Scientist: The target is a TfoX N-terminal domain-containing protein from Nocardiaceae: MAYDELLADRIRDALRDQESLREQKMFGGLAFMVRDRMVVCVGTENRALLVRVDGVREPEYLQLDGAHHAVMGKGRSMGEGWITVDAEALTSEQALQFWVGAALEHHADT

The starting binder is a nanobody: QVQLQESGGGLVQAGGSLRLSCAASGSISSLSSMGWYRQAPGKQREFVAISIGGITQEAGSVKGRFTISRDNAKNTVYLQMNSLEPEDTAVYYCNVYKRRVYYWGQGTQVTVSA

Folding the sequences together gives this model.
Amino acid sequence: MAYDELLADRIRDALRDQESLREQKMFGGLAFMVRDRMVVCVGTENRALLVRVDGVREPEYLQLDGAHHAVMGKGRSMGEGWITVDAEALTSEQALQFWVGAALEHHADT
Amino acid sequence: QVQLQESGGGLVQAGGSLRLSCAASGSISSLSSMGWYRQAPGKQREFVAISIGGITQEAGSVKGRFTISRDNAKNTVYLQMNSLEPEDTAVYYCNVYKRRVYYWGQGTQVTVSA
Repeated sequence: MAYDELLADRIRDALRDQESLREQKMFGGLAFMVRDRMVVCVGTENRALLVRVDGVREPEYLQLDGAHHAVMGKGRSMGEGWITVDAEALTSEQALQFWVGAALEHHADT
Repeated sequence: QVQLQESGGGLVQAGGSLRLSCAASGSISSLSSMGWYRQAPGKQREFVAISIGGITQEAGSVKGRFTISRDNAKNTVYLQMNSLEPEDTAVYYCNVYKRRVYYWGQGTQVTVSA
């Protein structure tokens, strides 16, 4: 199983202050769980980061560089609020922190 | 409840700059997002920029020319607009997103002449 270990380290650091943080292998990637609900998943096969955001925010997030509506292996939608972010869009720490913040916003709202 | 007031719009020649401000009244948490949208005549409202917890992103169409910034102590968000083009002409709205609800300002007109 080969998820992006360097990205995983960056996510781990970004979430260090969250309660009940744990990591769980899912879909060949590494999911980060806060209070037993997923916040983000570091992917494999060039899918860099899977985030869950509030569905009403999805249209504006999809206008950001490297953001795409998340699909499953046959191109089927994962549903409202599931976004994948390309690795190229996460090279800066600022970009990483933005997407972590968007995921935490959803997590706090639910 | 959040109330928003934009300011700083006006008429500017192509290539010029403007700085928009949006002051929020009411309680805003560090996780609340603030942002800018715009609406040109006859077009749908378009996303411009967003700040979540002080971390910012701009829409690709304005990246490199527009910069959002936020002063949490003043509950104020700014949009620095450089290298303005006639196509940037629109009413610019700020918003706050809080607990699944958008709060909108009244808008400020930006007009860019050739």

How does it sit?

Colleague: All structures and binding changes here are computed, not measured. Numbering is sequential along each chain, not an antibody scheme.

The nanobody covers a mostly helical face. Its CDR2 residues Ile50, Ile52, Ile55 and Gln57 gather around target Phe98. In its framework, Tyr37 and Phe47 meet target Glu60, and Lys63 forms a salt bridge with target Asp65. Ser33 in CDR1 hydrogen-bonds to target Arg57, while CDR3 reaches that arginine and the target's acidic Asp54, Glu60, Glu105 and Asp109.

Scientist: Call the best design so far the template. If Thr56→Gly is the only replacement in the first round, does binding stay the same?

Colleague: No, it is predicted to rise sharply, and this becomes the template. The CDR2 threonine hydrogen-bonds to target Gln94, whereas glycine has no steady partner. Elsewhere, binder Gly60 gains a backbone-to-backbone hydrogen bond with target Gln63, and binder Tyr102 settles against target Glu60. Glycine's flexibility may let the neighbouring backbone fit more closely.

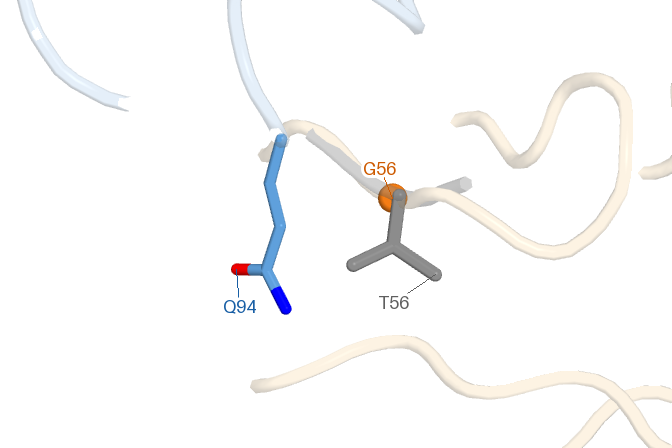
Thr56→Gly, with the old side chain in gray, the new residue in orange and target Gln94 in blue. Here and below, any dashes link polar atoms that lie close in one sampled model; only those that persist from model to model count as bonds in the text.

Scientist: True or false: Tyr102→His outperforms the template.

Colleague: False, the predictions tie. The CDR3 tyrosine touches and hydrogen-bonds to target Arg57 and Glu60; histidine only rests against Arg57. Target Glu105 loses contact with binder Tyr97 but gains a hydrogen bond to the backbone of binder Ser33, which may compensate. Tyrosine stays.

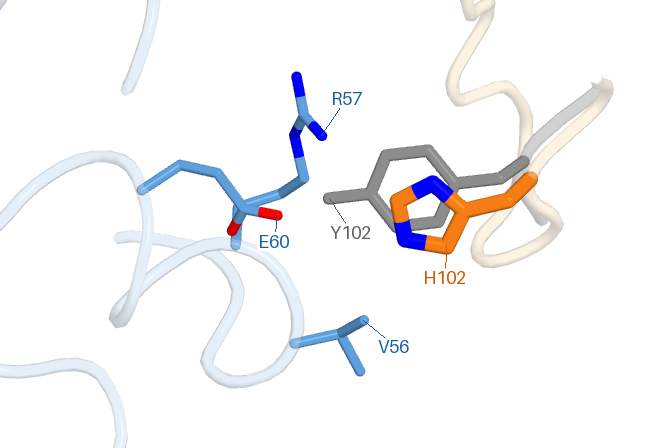
Tyr102→His beside target Val56, Arg57 and Glu60.

Scientist: How does Ile55→Val compare in affinity?

Colleague: It closely matches the template in the predictions. The shorter CDR2 side chain keeps target Gln94 and Phe98 but no longer reaches Gln97, suggesting that contact is dispensable. Isoleucine stays.

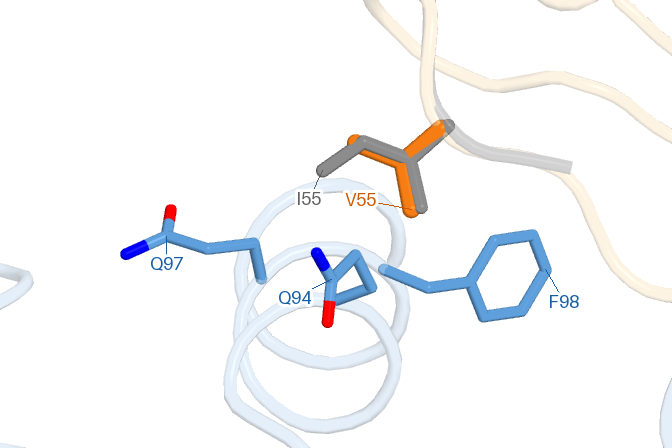
Ile55→Val beside target Gln94, Gln97 and Phe98.

Scientist: Can I order Gln57→Met without losing binding?

Colleague: Yes, binding is expected to hold steady, though the template keeps glutamine. Both residues lie against target Leu64 and Phe98, and binder Ile55 loses its contact with target Gln97. Methionine is similarly unbranched and flexible, so shape may matter more than the amide at this CDR2 position.

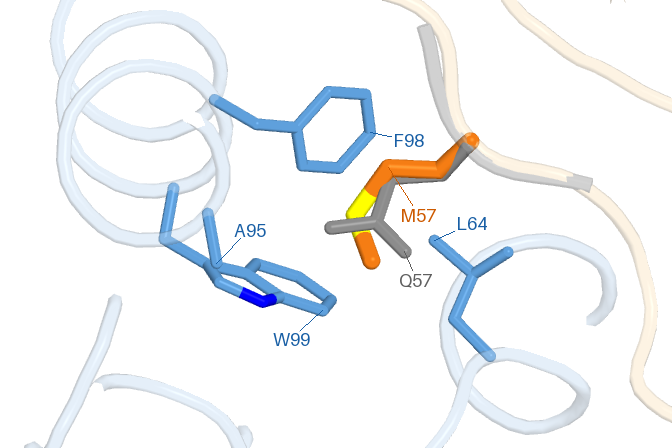
Gln57→Met beside target Leu64, Ala95, Phe98 and Trp99.

Scientist: Is Ile50→Glu a gain or a loss?

Colleague: A large predicted loss, so it is dropped. Glutamate keeps isoleucine's contact with target Phe98 and adds a salt bridge to target Arg57 and a hydrogen bond to target Tyr61. Stripping water from a charge beside those aromatic rings probably costs more than the new bonds repay.

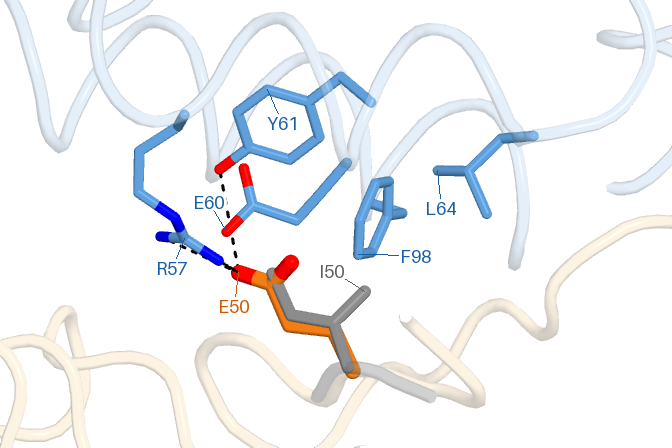
Ile50→Glu among target Arg57, Tyr61 and Phe98.

Scientist: With Gln57→Tyr as the only difference, does binding remain the same?

Colleague: No, computed binding falls steeply, and glutamine stays. Tyrosine still meets target Leu64 and Phe98, but binder Gly60 loses its backbone bond to target Gln63, and binder Ile55 leaves target Gln97. The rigid ring may wedge this stretch away from the target.

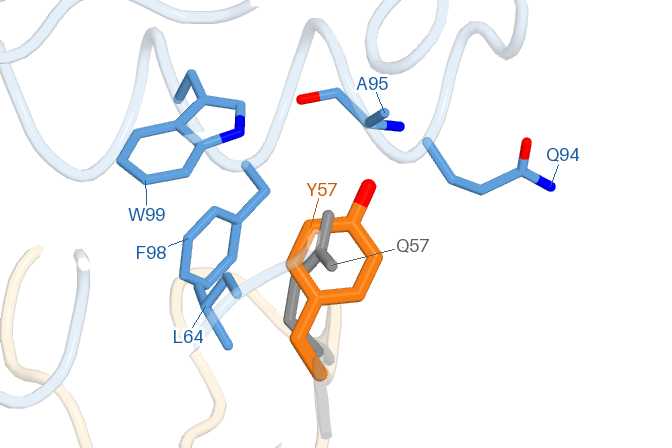
Gln57→Tyr beside target Leu64, Gln94 and Phe98.

Scientist: True or false: Arg99→Phe beats the template.

Colleague: False, they are predicted to tie, and arginine stays. Either side chain at this CDR3 position only grazes target Asp109, so trading a charge for a ring seems to matter little.

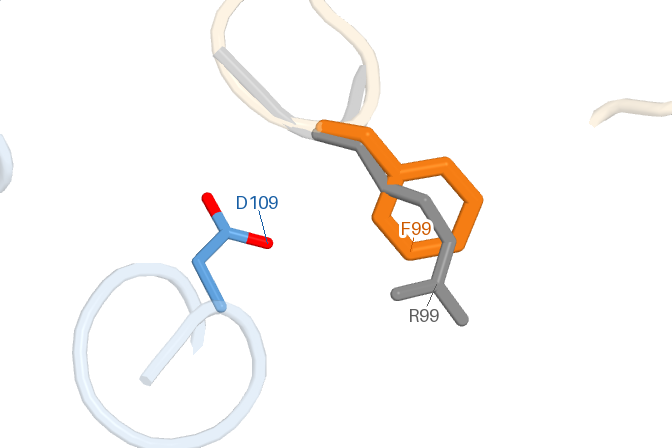
Arg99→Phe near target Asp109.

Scientist: And how does Arg99→Lys compare?

Colleague: Its modelled affinity is close to the template's, which stands. Lysine retains the positive charge and the same marginal contact with target Asp109, again suggesting a peripheral position.

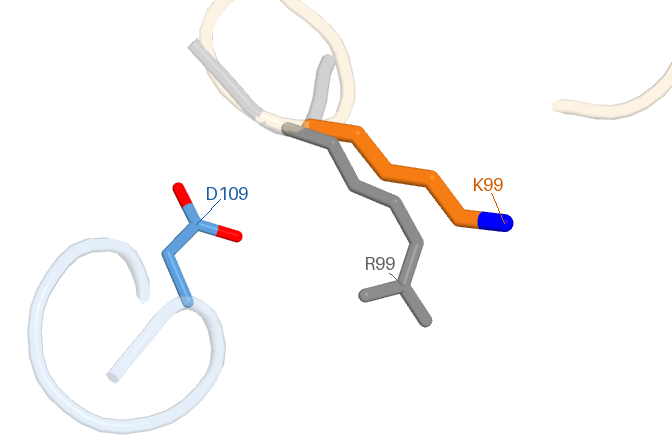
Arg99→Lys near target Asp109.

Scientist: Can I make Ile52→Leu without giving up binding?

Colleague: Yes, predicted binding holds, though the replacement is not adopted. Leucine keeps the target's Phe98, Gly101 and Ala102 but loses Tyr61, and binder Tyr102 fits less closely against target Glu60. Either hydrophobic shape apparently covers this helix surface adequately.

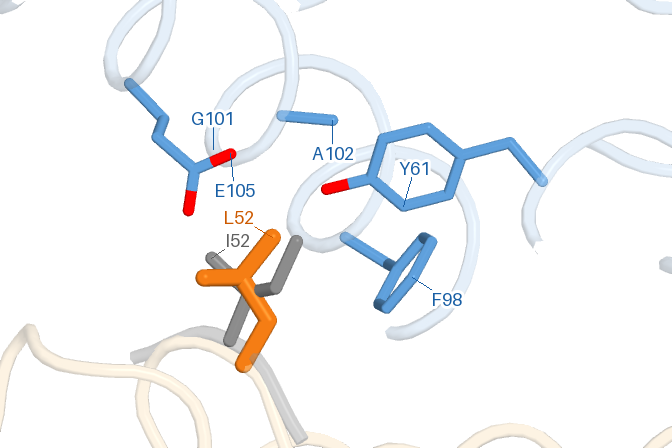
Ile52→Leu beside target Tyr61, Phe98, Gly101 and Ala102.

Scientist: Does Gln57→Trp come out as a gain or a loss?

Colleague: A large loss in the predictions, so glutamine remains. Tryptophan adds target Ala95 to Leu64 and Phe98. Binder Ile50 also reaches target Tyr61, and the backbone of binder Ser33 bonds to target Glu105. Yet the bond from binder Gly60 to target Gln63 disappears, as with tyrosine. Extra contacts seemingly cannot make up for a disturbed fit.

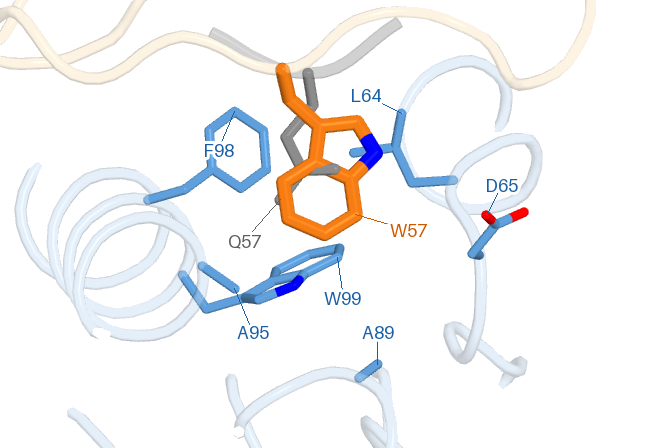
Gln57→Trp among target Leu64, Ala95, Phe98 and Trp99.

Scientist: If Ile55→Asp is the sole replacement, is binding unchanged?

Colleague: Yes, it is computed to be about the same, and isoleucine stays. Aspartate likewise touches target Gln94, Gln97 and Phe98. Binder Leu31 and Ile50 pick up target Leu104 and Tyr61 respectively, while binder Tyr102 eases off target Glu60. Charge is tolerated here, perhaps because water reaches this site more easily than binder position 50.

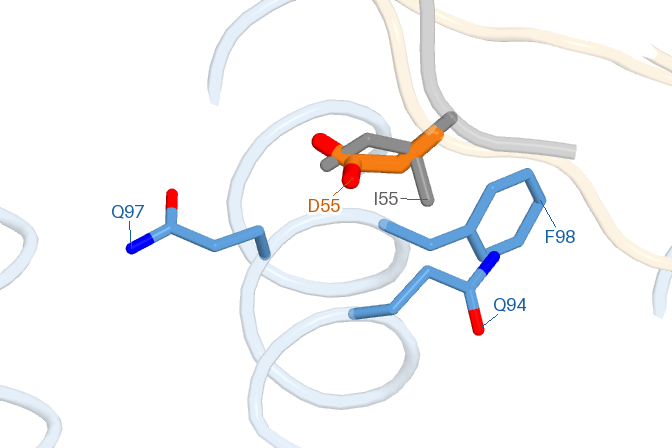
Ile55→Asp beside target Gln94, Gln97 and Phe98.

Scientist: True or false for this round: Arg100→Tyr outperforms the template.

Colleague: True, it is predicted to bind better, and Tyr100 joins Gly56 in the template. The CDR3 arginine only brushes target Asp54 and Asp109, whereas tyrosine lies firmly against both. A ring that fills the space may be worth more than a complementary charge that is hardly engaged.

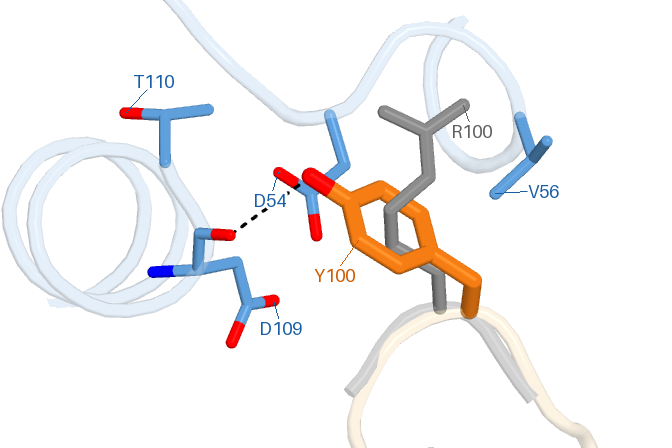
Arg100→Tyr beside target Asp54, Val56, Asp109 and Thr110.

Scientist: How does Gln57→Val compare with this new template?

Colleague: It falls far short in predicted affinity and is dropped. Valine keeps target Leu64 and Phe98. New hydrogen bonds join the backbone of binder Gly56 to target Gln94, and binder Tyr102 to the backbone of target Val56, but binder Gly60 again loses target Gln63. Valine is small, so bulk alone cannot explain this position; branching next to the backbone may also spoil the fit.

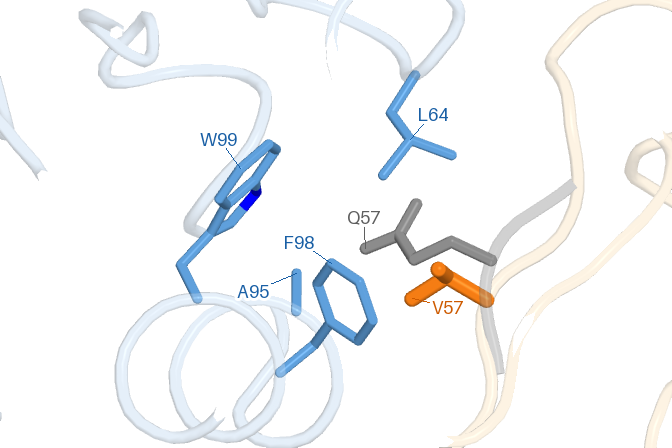
Gln57→Val beside target Leu64, Ala95, Phe98 and Trp99.

Scientist: Can I order Ile50→Phe and count on keeping binding?

Colleague: No, binding is expected to drop, so isoleucine stays. In this template it touches target Tyr61 and Phe98. Phenylalanine also reaches target Arg57, Glu60 and Leu64, while binder Tyr102 gains contacts with target Val56 and Arg57. The ring may crowd a space that isoleucine already fills well.

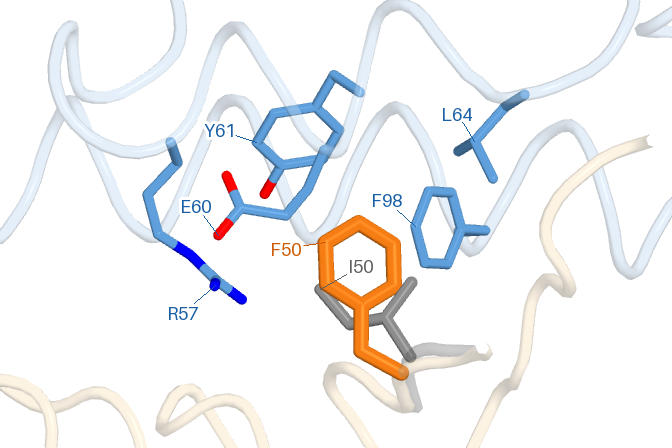
Ile50→Phe among target Arg57, Glu60, Tyr61, Leu64 and Phe98.

Scientist: Gain or loss for Tyr97→Leu?

Colleague: Seemingly neither; the prediction is a wash, and tyrosine stays. In CDR3, leucine still touches target Asp54, Val56 and Arg57, but gives up the Asp54 hydrogen bond and the Glu105 contact. Binder Tyr102 loosens against target Glu60, while binder Leu31 and Ser33 gain contacts with target Leu104 and Arg57 respectively. Binder Gly60 also loses its bond to target Gln63, so that loss does not always bring a penalty.

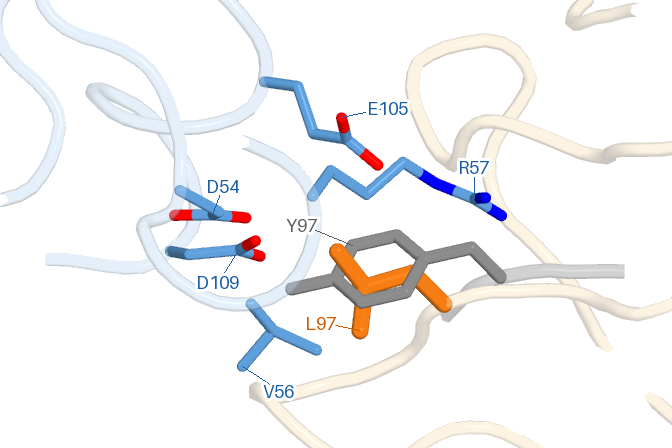
Tyr97→Leu beside target Asp54, Val56, Arg57 and Glu105.

Scientist: Does binding stay the same with Ile55→Tyr alone?

Colleague: Yes, modelled binding is about level, and the template stands. Tyrosine meets target Gln94, Gln97 and Phe98 just as isoleucine does, and binder Tyr102 gains contact with target Arg57. The site appears to have room to spare.

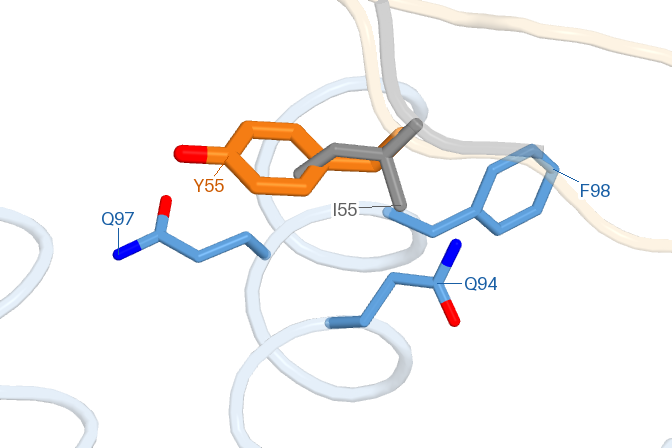
Ile55→Tyr beside target Gln94, Gln97 and Phe98.

Scientist: True or false: Ser33→Trp binds better than the template.

Colleague: False, it is predicted to underperform, so serine stays. Its hydrogen bond to target Arg57 gives way to a ring lying against target Arg57 and Glu60. Binder Tyr102 loses its hold on Glu60, hydrogen bond included, and binder Ile55 leaves target Gln97, although binder Leu31 gains target Leu104. The bulk probably disrupts the polar network.

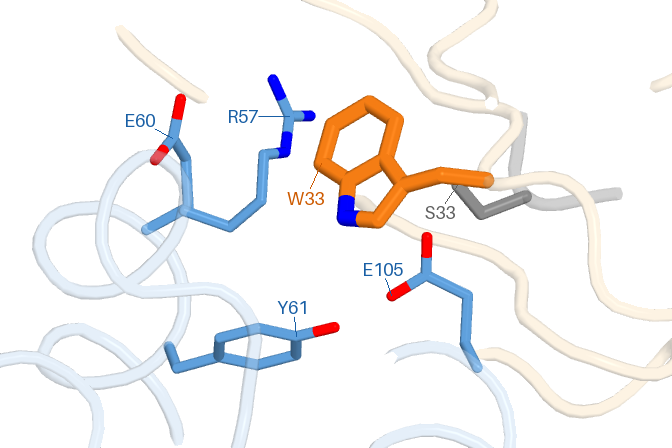
Ser33→Trp among target Arg57, Glu60, Tyr61 and Glu105.

Scientist: Where does Tyr97→Trp stand in affinity?

Colleague: It is predicted to match the template closely and is not kept. Tryptophan still covers target Asp54, Val56 and Arg57, but leaves Glu105 and hydrogen-bonds to Asp109 instead of Asp54. Binder Ser33 gains bonds to target Glu105, while binder Tyr100 and Tyr102 ease away from target Asp54 and Glu60 respectively. These exchanges may cancel.

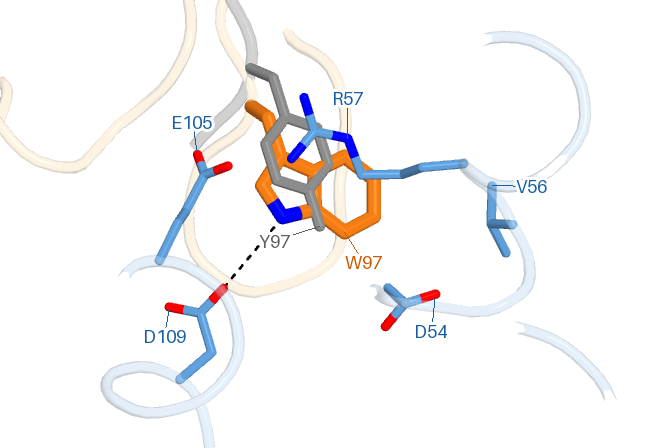
Tyr97→Trp beside target Asp54, Arg57, Glu105 and Asp109.

Scientist: With binder Tyr100 in place, can I order Ile52→Leu without losing binding?

Colleague: Yes, binding is again expected to hold, and isoleucine stays. Leucine gives up target Tyr61 while keeping Phe98, Gly101 and Ala102, this time with no changes elsewhere.

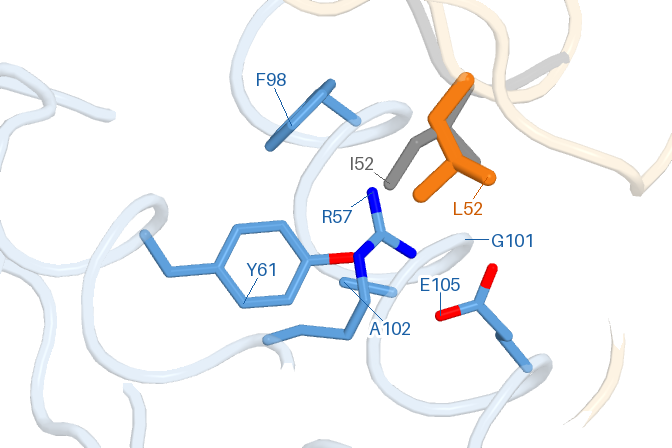
Ile52→Leu among target Tyr61, Phe98, Gly101 and Ala102.

Scientist: Which design is best overall?

Colleague: The one carrying Thr56→Gly and Arg100→Tyr. It is predicted to bind far better than the start, with a confidently modelled interface.

Its sequence is: QVQLQESGGGLVQAGGSLRLSCAASGSISSLSSMGWYRQAPGKQREFVAISIGGIGQEAGSVKGRFTISRDNAKNTVYLQMNSLEPEDTAVYYCNVYKRYVYYWGQGTQVTVSA

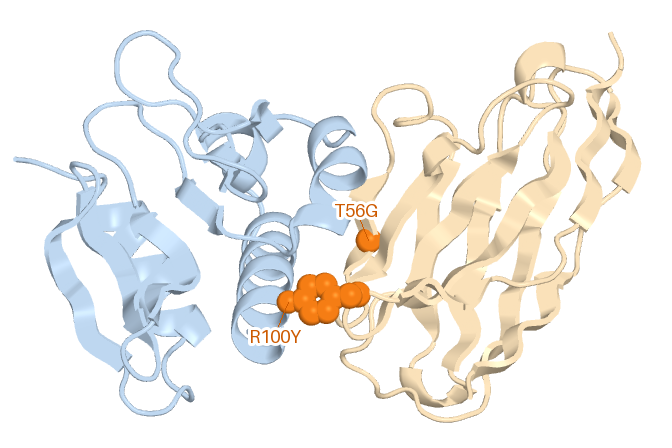
The final complex, with the target in pale blue, the binder in pale orange and the side chains that differ from the start as orange spheres.

Scientist: What does this target want from a binder?

Colleague: The predictions favor medium-sized aliphatic side chains around target Phe98: isoleucine at binder position 50, and isoleucine or leucine at 52. They favor glycine at binder 56 and a flexible, unbranched glutamine or methionine at 57. Target Arg57 suits the binder's small, polar Ser33, and target Asp54 and Asp109 suit tyrosine over arginine at binder 100. Framework Tyr37, Phe47 and Lys63 also carry the interface, though no round tests them.

Binder positions 55, 97, 99 and 102 tolerate the replacements tried without improving. The predictions argue against glutamate or phenylalanine at binder 50, large rings or valine at 57, and tryptophan at 33. Several of those add contacts yet weaken predicted binding, so fit appears to matter more than how much of the target a side chain touches.